# An antibody Fv against a RelE/ParE family toxin

The target is a type II toxin-antitoxin system RelE/ParE family toxin from Rhodobacterales.

Target sequence: MQVLAHPLLRRDIEGLAEHVHAVSGSADAARRRLREVHDLIEQVIENPSLGTSVGEALPGWRVRHGGRGRRITLVFRHDAEADEIHLALVSFGGEDWANRSPGRTTHFPDR

Starting Fv, numbered sequentially along each chain: VH: QVQLLESGAELARPGASVKLSCKASGYTYTDDISQWVRQRPGQGLEWIGAIRFSDGRTRYSQKFKGKATLTADTSSSTASMQLSSLASEDSAVYYCARENDYDDYWGQGTSVTVSS VL: DIQMTQSPSSLSASLGGKVTITCKANQDVLPFLAWYQHKPGKGPRLLIYYASLRESGISSRFSGSGSGRDYSFSISNLEPEDAATYYCLQHFTGTATFGGGTKLEIK

In silico complex, binder last:
Amino acid sequence: MQVLAHPLLRRDIEGLAEHVHAVSGSADAARRRLREVHDLIEQVIENPSLGTSVGEALPGWRVRHGGRGRRITLVFRHDAEADEIHLALVSFGGEDWANRSPGRTTHFPDR
Amino acid sequence: QVQLLESGAELARPGASVKLSCKASGYTYTDDISQWVRQRPGQGLEWIGAIRFSDGRTRYSQKFKGKATLTADTSSSTASMQLSSLASEDSAVYYCARENDYDDYWGQGTSVTVSS
Amino acid sequence: DIQMTQSPSSLSASLGGKVTITCKANQDVLPFLAWYQHKPGKGPRLLIYYASLRESGISSRFSGSGSGRDYSFSISNLEPEDAATYYCLQHFTGTATFGGGTKLEIK
């Protein structure tokens, strides 16, 4: 199984860490949230059936929440035929991942 | 002042098993990840596997599946690795590591020597 | 398991100089990549995590960058204590993989 990240996924993760550091004043708090992002990605790779459907307009796309307080959100799709997992976006807190999802379903890099 | 207290050096015969342990002290939070790494003589570091204390979830390098078995005991803050079916190529220095929300701690290494 | 190619395997440099070490993965590892220092008789020491973030207490002379499959690590203003073997570690898909290591000597 191959894992493909949307080109903007890194900016999501970096933005999450920067936000947590800025709000808390703590590099340790940001490190903890990065660990939680990593754990959520691992869980989805191991079991892509986790989470719930993003919505009717995006069939096959799923969302899973994780981390302390369930404040981290990962949007992904499992293409079982191609044996691929596509990681579309990561959000934190009250960020509107649902409205961001349609813009993230294309432009994944080739294998 | 966190310390990782490692079990002592091991001398084993081919085909035997050994169990290495790694206990954290000076530390109040136990929802950690423990990792194990080895270095054979003249070689680089090899990642063996990891275990999460909170749920016992394990990960193994493909090379060490069936060779290493990781366990964790939250009440004693101890992670253990059992190495089975030992062969001469398993002679190495073995390191444990503990990762929490704040820091990454490493032991000084435990020698395992397999000889007939 | 993801394979990591680290280069160079050894390196010699002068005090006050700068060195750069690279790691390349055989697939995208996102920025879940760390850099370690290892000296004989001691445990490994984490320097950089998440490709570019310095561990607490690590000098700003150490830096990391990169994304996707390609990562770099640099040490500026070299000091004698920087003599060690350096390793990248990817930790993306549930298992981790070290690069082959780079032995740094200071002239």
């Amino acid at each position: 199984m191959q894992v493909l990240a949307h080109p903007l996924l890194r900016r999501d993760i970096e933005g999450l860490a920067e936000h947590v550091h800025a709000v808390s004043g703590s590099a340790d708090a940001a490190r903890r949230r990065l660990r939680e992002v990593h754990d959520l990605i691992e869980q989805v790779i191991e079991n892509p059936s986790l989470g719930t459907s993003v919505g009717e307009a995006l069939p096959g796309w799923r969302v899973r929440h994780g981390g302390r307080g369930r404040r981290i959100t990962l949007v992904f799709r499992h293409d079982a035929e191609a044996d691929e997992i596509h990681l579309a976006l990561v959000s934190f807190g009250g960020e509107d991942w649902a409205n961001r999802s349609p813009g993230r379903t294309t432009h994944f890099p080739d294998r | 002042q966190v310390q990782l207290l490692e079990s002592g050096a091991e001398l084993a015969r081919p085909g035997a098993s050994v169990k290495l342990s790694c206990k954290a002290s000076g530390y109040t939070y136990t929802d950690d990840i423990s990792q194990w790494v080895r270095q054979r003589p003249g070689q680089g570091l090899e990642w063996i596997g990891a275990i999460r204390f909170s749920d016992g979830r394990t990960r193994y390098s493909q090379k060490f599946k069936g060779k290493a078995t990781l366990t964790a005991d939250t009440s004693s803050s101890t992670a253990s690795m059992q190495l089975s079916s030992l062969a001469s190529e398993d002679s190495a220095v073995y390191y444990c590591a503990r990762e929490n929300d704040y820091d990454d701690y490493w032991g000084q290494g435990t020698s395992v020597t397999v000889s007939s | 398991d993801i394979q990591m190619t680290q280069s160079p395997s050894s390196l010699s440099a002068s005090l006050g100089g700068k060195v750069t070490i690279t790691c390349k993965a055989n697939q995208d590892v996102l920025p879940f990549l760390a850099w370690y220092q290892h000296k004989p008789g001691k445990g490994p020491r984490l320097l950089i995590y998440y490709a570019s973030l310095r561990e607490s207490g690590i000098s700003s002379r150490f830096s990391g960058s990169g994304s996707g499959r390609d990562y770099s690590f640099s040490i500026s203003n070299l000091e004698p204590e920087d003599a060690a073997t350096y390793y990248c570690l990817q930790h993306f898909t549930g298992t981790a993989t070290f690069g082959g290591g780079t032995k740094l000597e200071i002239k």

All structures and binding effects described here are computed, and none has been checked by experiment.

## VL CDR-L1 and CDR-L2

VL L30I is predicted to weaken binding. In CDR-L1, VL Leu30 lies against the target's strand residue Ala5 and helical residues Leu9 and Arg10. With isoleucine, the Fv cannot be placed reliably, so there are no new contacts to read. Both side chains are hydrophobic and equal in size, which suggests that branching close to the backbone fits poorly here.

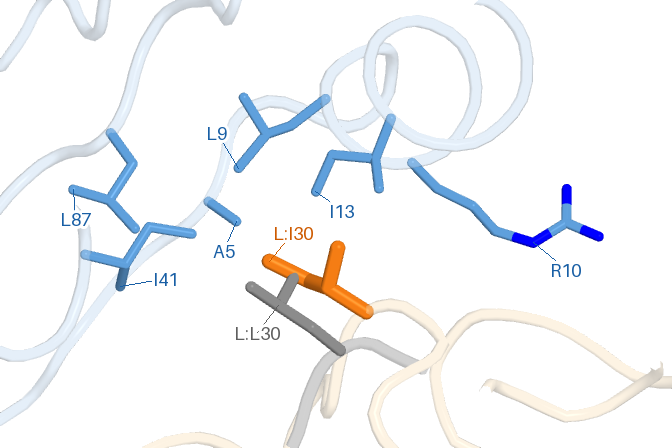
VL L30I near target Ala5, Leu9 and Arg10, with the old side chain gray, the new one orange and target residues blue. Only one of the repeated predictions is pictured each time, with dashes for its possible hydrogen bonds; some don't hold up in repeat predictions, and the text doesn't count them.

Next, VL Y50T: predicted binding deteriorates versus the parent sequence, still the starting Fv. VL Tyr50, in CDR-L2, rests on target Ile13 and Leu34. Threonine is probably too short to cover that hydrophobic patch, although this complex is also too uncertain to inspect.

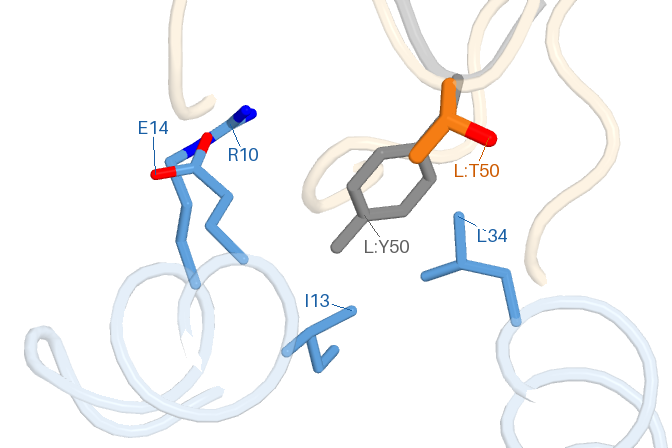
VL Y50T beside target Ile13 and Leu34.

## VH CDR-H2 and target Glu46

As a result of VH R57H, expected affinity stays about the same. The CDR-H2 arginine only grazes target Gln43 and Glu46, while histidine forms a hydrogen bond to that glutamate. A polar contact like this may offer little over contact with water, and the swap is not kept.

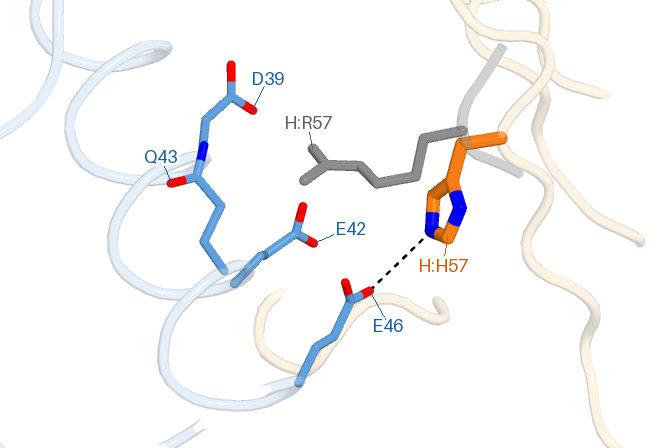
VH R57H near target Asp39, Glu42, Gln43 and Glu46.

## VL CDR-L2 and target Arg10

In the computational screen, VL A51D with VL R54L is predicted to strengthen binding greatly. Neither original CDR-L2 residue has a lasting target contact. VL Asp51 now makes a salt bridge with target Arg10, and VL Leu30 gains a backbone hydrogen bond to the same arginine, while VL Leu54 remains unengaged. The charge pair is the obvious explanation, but this design cannot separate the two swaps. Both enter the parent sequence.

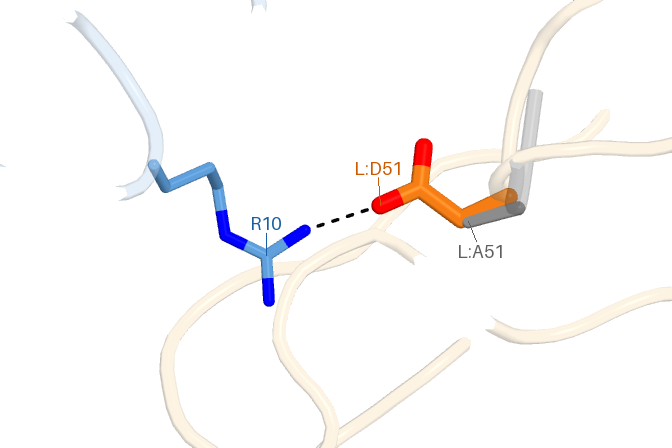
VL A51D beside target Arg10.

Modeling suggests that, with VL Q27P and VL D51K, the binder loses a great deal of affinity. VL position 27, in CDR-L1, holds no stable contact before or after. VL Lys51 finds a salt bridge with target Glu14, but puts a positive charge beside target Arg10, and VH Tyr102 comes away from target Asp28. Replacing attraction with repulsion probably hurts, though proline could also strain its loop.

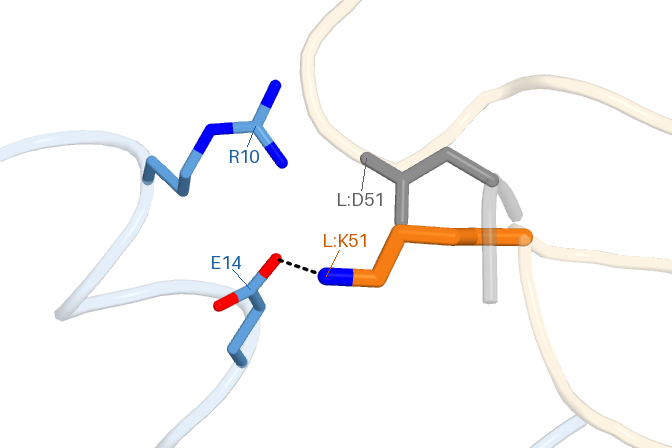
VL D51K with target Arg10 and Glu14.

VL D51S alone amounts to a predicted setback. Serine still hydrogen bonds to target Arg10, but cannot form the salt bridge. Since VL Leu54 stays in place, this design shows that the aspartate matters in its own right, most likely through its charge. The parent sequence keeps it.

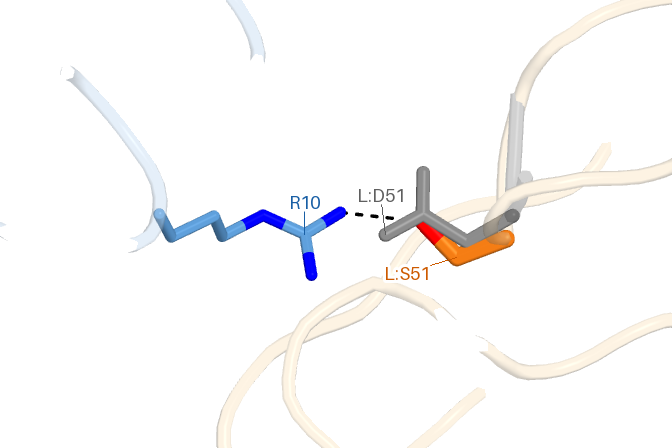
VL D51S beside target Arg10.

## VH CDR-H3 and the basic patch

VH N100E is expected to weaken binding. In CDR-H3, VH Asn100 makes a backbone hydrogen bond to target Arg35, whereas glutamate finds no lasting partner. VH Asp31 also loses its backbone bond to that arginine, and VH Tyr102 loses its packing against target Asp28 and its backbone bond to target Arg31. An acid looks attractive near these arginines, but here it seems to disturb how the loop sits.

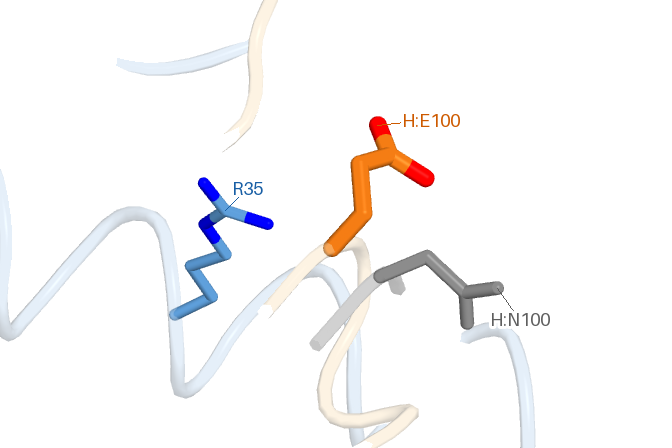
VH N100E near target Arg35.

Then VH Y102G: computed binding holds about steady versus the parent sequence. The tyrosine leans on target Asp28 and Arg32, with a hydrogen bond to the latter and a backbone bond to target Arg31, which glycine merely brushes. New salt bridges join VH Asp101 to target Arg32 and VL Asp28 to target Arg10. Meanwhile VH Asn100 and Asp101 lose their bonds to target Arg35, and VL Glu55 loses its bridge to target Arg31. These gains and losses may cancel, and the tyrosine stays.

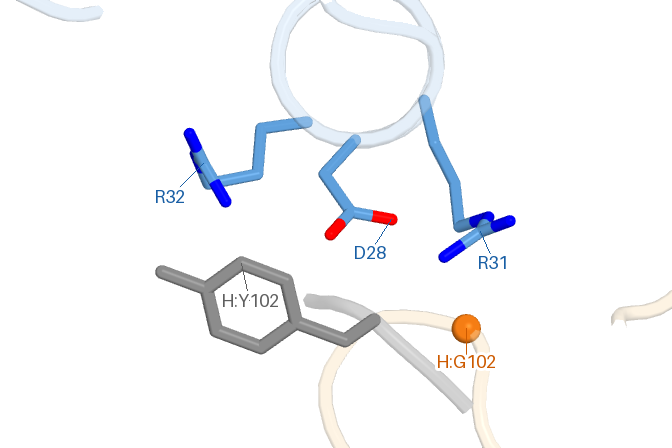
VH Y102G with target Asp28, Arg31 and Arg32.

## The VL loops and the hydrophobic surface

As a result of VL F32S, predicted affinity falls sharply. VL Phe32, in CDR-L1, nestles against target Ile13, His38 and Ile41, while serine scarcely reaches the histidine. VL His91 and Phe92 lose their backbone hydrogen bonds to target His38, and VL Leu30 leaves target Ala5. New contacts from VL Val29 to target Arg10 and VL Tyr50 to target His38 do not compensate. The ring probably both buries hydrophobic surface and helps seat neighboring CDR-L3.

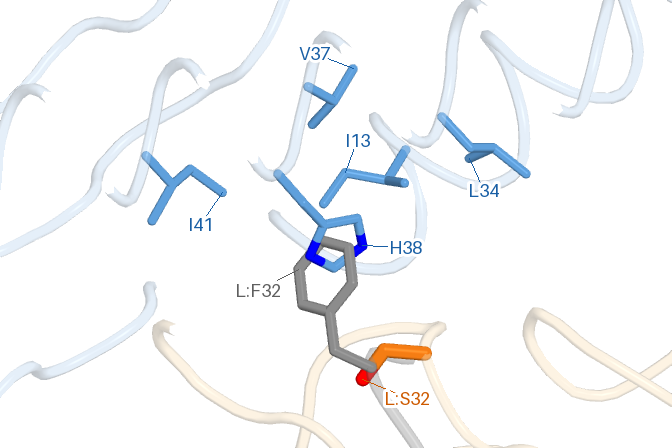
VL F32S among target Ile13, Leu34, Val37, His38 and Ile41.

The screen predicts that VL L30R with VL G94H weakens binding severely. In the parent sequence, VL Leu30 covers target Ala5 and Leu9 and has a backbone hydrogen bond to target Arg10, while VL Gly94, in CDR-L3, has one to target Glu42. No trustworthy arrangement emerges after the swaps. Arginine may be unwelcome on a nonpolar patch beside another arginine, or histidine may crowd CDR-L3; either could be responsible.

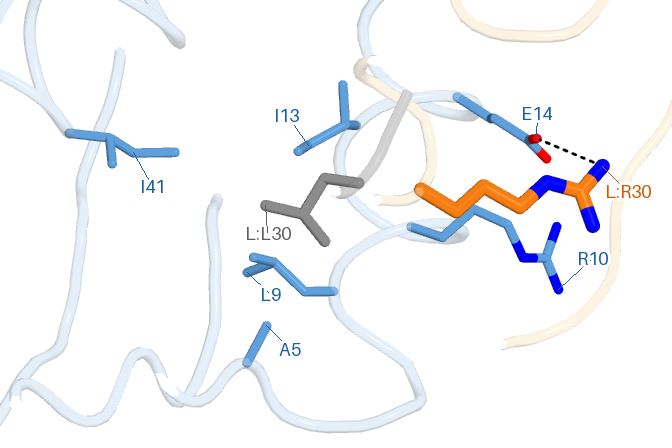
VL L30R near target Ala5, Leu9, Arg10 and Ile13.

Modeling suggests that, upon VL F32L and VL Y50F, the binder loses much of its affinity. VL Leu32 touches target Leu34 instead of the phenylalanine's former partners. VL Tyr50 lies on target Leu34 and hydrogen bonds to the backbone of target Arg35, but VL Phe50, lacking the hydroxyl, settles on target Ile13, Val37, His38 and Ile41. The Fv docks differently, so preserving hydrophobicity is apparently not enough, though neither swap can be singled out. The parent sequence stands.

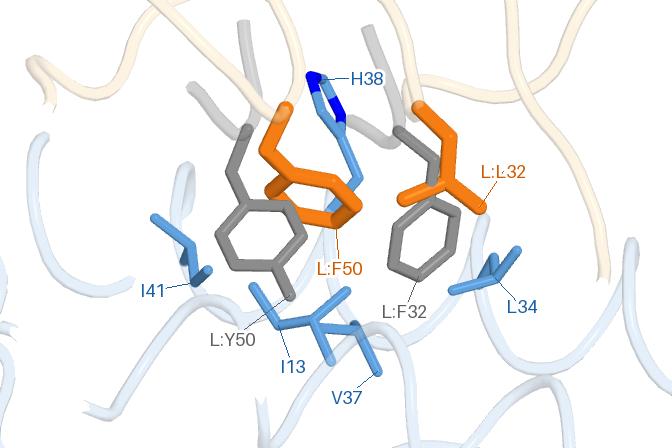
VL F32L and VL Y50F with target Ile13, Leu34, Val37, His38 and Ile41, the old binder superimposed on the new pose.

## The CDR3 loops and target Arg10

Together, VH Y102D and VL D51E make a roughly neutral change in predicted binding. VH Asp102 trades the tyrosine's hydrogen bonds for a salt bridge with target Arg32, but presses against the like-charged target Asp28. VL Glu51 keeps the bridge to target Arg10 and packs against it, while approaching target Glu14. Each acid meets both attraction and repulsion, which may explain the balance. Neither is kept.

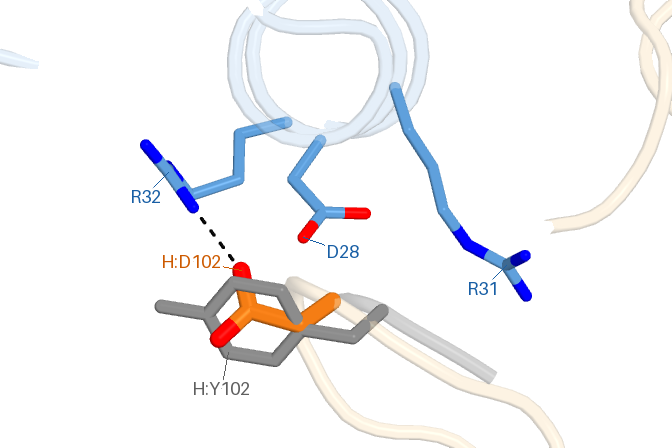
VH Y102D with target Asp28, Arg31 and Arg32.

VH Y102F with VL F92S weakens modeled binding. VH Phe102 retains only a glancing contact with target Arg31. In CDR-L3, VL Phe92 covers target Val3 and Ile41 and makes a backbone bond to target His38, whereas serine just skims target His38, Ile41 and Ile45. VH Glu99 gains a salt bridge to target Arg35, but VH Arg59 loses its bridge to target Glu46, and VL Leu30 its backbone bond to target Arg10. Since VH position 102 tolerates even glycine, losing the VL ring is the likelier cause, though it is not tested alone.

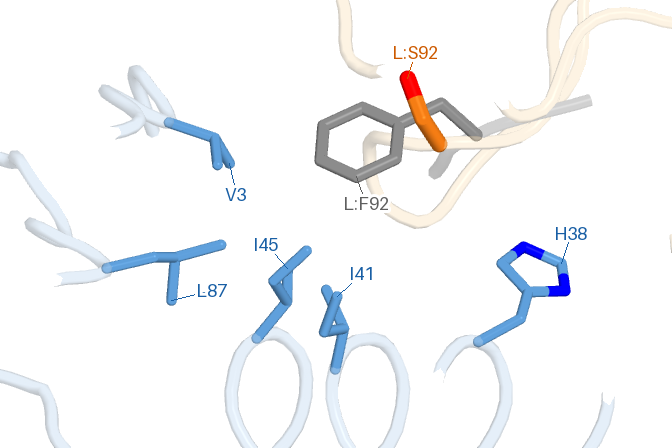
VL F92S near target Val3, His38, Ile41 and Ile45.

Now VL D51E by itself: predicted binding holds about steady versus the parent sequence. The longer acid preserves the salt bridge with target Arg10 and comes close to target Glu14 without an evident net cost. Taken with serine and lysine, this suggests that negative charge matters more here than exact length. Aspartate stays.

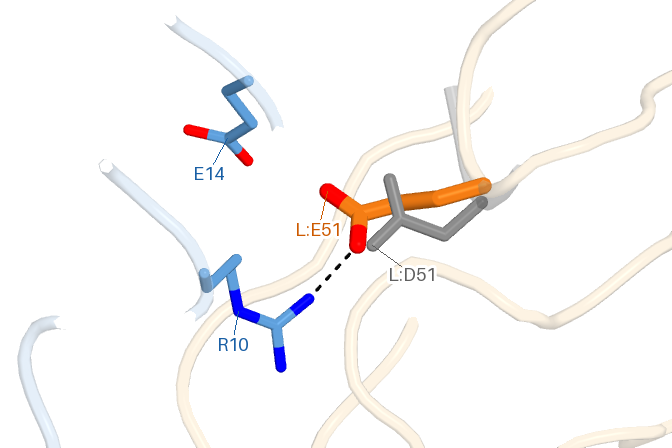
VL D51E with target Arg10 and Glu14.

As a result of VL Q27W and VL D51S, computed affinity decreases. Unlike the glutamine, VL Trp27 engages the target, lying against its Gln2, Leu4 and Arg111 and hydrogen bonding to the backbone of its Val3. VL Ser67 also meets target Arg10, but VL Ser51 again reduces the salt bridge to a hydrogen bond. The outcome resembles VL D51S alone, so the added contacts apparently cannot replace the charge pair.

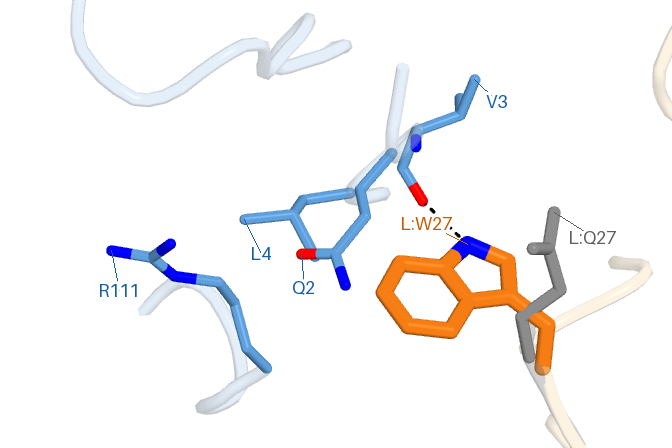
VL Q27W with target Gln2, Val3, Leu4 and Arg111.

## The VL framework and VH CDR-H2

In the screen, VL Y49Q is predicted to strengthen binding. This framework tyrosine rests against target Arg31, while glutamine has no persistent target contact, and VH Tyr102 also loses its packing on target Asp28. The contacts do not explain the gain. The swap joins the parent sequence.

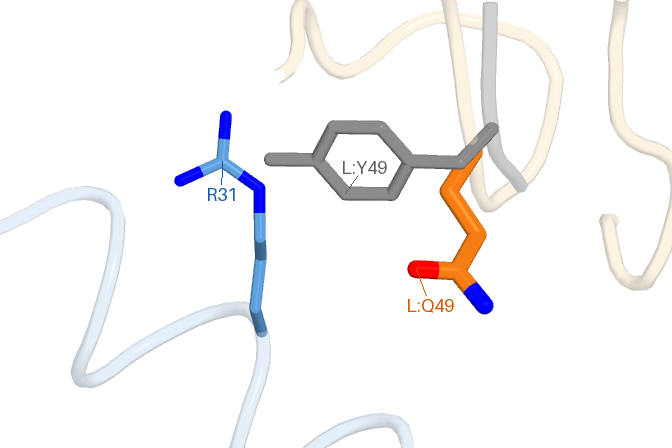
VL Y49Q near target Arg31.

Modeling suggests that, with VH D55N and VH R57H, the binder roughly retains its affinity. In CDR-H2, VH position 55 has no regular target partner either way. VH Arg57 forms a salt bridge with target Glu46 in this parent sequence, and histidine leaves only a faint contact. Elsewhere, VL Phe92 picks up target Leu87 and VL Thr93 picks up target Val3. The bridge seems dispensable or offset, and neither swap is carried forward.

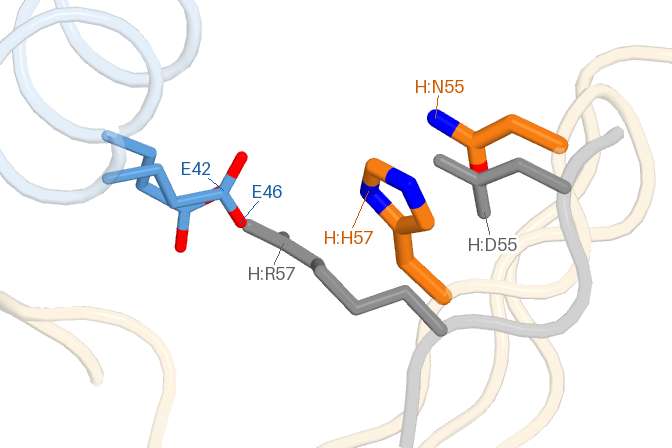
VH D55N and VH R57H with target Glu42 and Glu46.

## VL CDR-L1 and target Ile13

VL P31I comes out as a predicted improvement. The proline contacts target Ile13, while isoleucine keeps that contact and extends to target Arg10 and Leu34, although VL Tyr71 no longer lies against the arginine. The larger aliphatic side chain probably covers this helical surface more completely. The swap is kept.

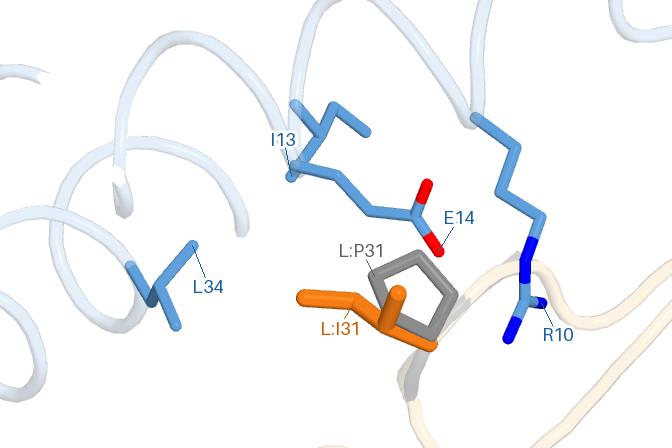
VL P31I among target Arg10, Ile13, Glu14 and Leu34.

## The whole interface

The best design carries VL P31I, Y49Q, A51D and R54L, and is predicted to bind far better than the starting Fv, with a confidently modeled interface.

Final sequence: VH: QVQLLESGAELARPGASVKLSCKASGYTYTDDISQWVRQRPGQGLEWIGAIRFSDGRTRYSQKFKGKATLTADTSSSTASMQLSSLASEDSAVYYCARENDYDDYWGQGTSVTVSS VL: DIQMTQSPSSLSASLGGKVTITCKANQDVLIFLAWYQHKPGKGPRLLIQYDSLLESGISSRFSGSGSGRDYSFSISNLEPEDAATYYCLQHFTGTATFGGGTKLEIK

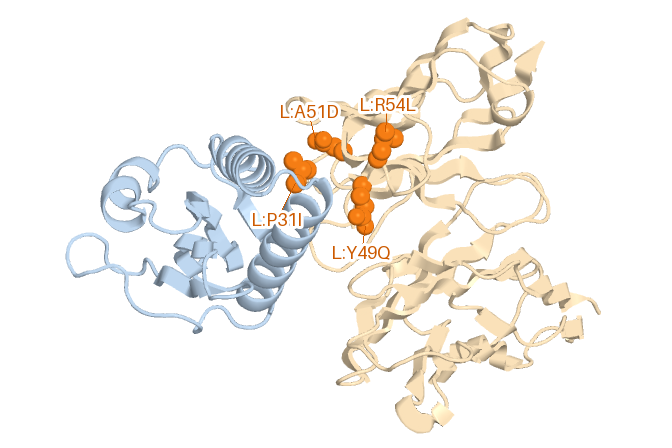
The final complex, with the target pale blue, the binder pale orange and side chains that differ from the start as orange spheres.

The predictions favor a closely fitted hydrophobic center supplied by VL. Its Leu30 covers target Ala5 and Leu9, and its Ile31 spans target Ile13 and Leu34. Aromatic rings complete the surface: VL Phe32 on target His38 and Ile41, VL Tyr50 on target Arg31 and Leu34, and VL Phe92 on target Val3 and Ile41. Backbone hydrogen bonds tie CDR-L3 to target His38 and Glu42.

Around that center, they favor an acid at VL 51, either aspartate or glutamate, facing target Arg10, and glutamine over tyrosine at VL 49. The best model also pairs VH Glu99 and Asp101 with target Arg35, VL Glu55 with target Arg31, and VH Arg59 with target Glu42 and Glu46, though no swap tests these directly. VH 57 and 102 appear more forgiving.

The predictions argue against small polar replacements for the central VL rings, isoleucine at VL 30, serine at VL 51 and glutamate in place of VH Asn100. On the evidence of paired swaps, positive charge at VL 30 or 51, beside target Arg10, is also best avoided.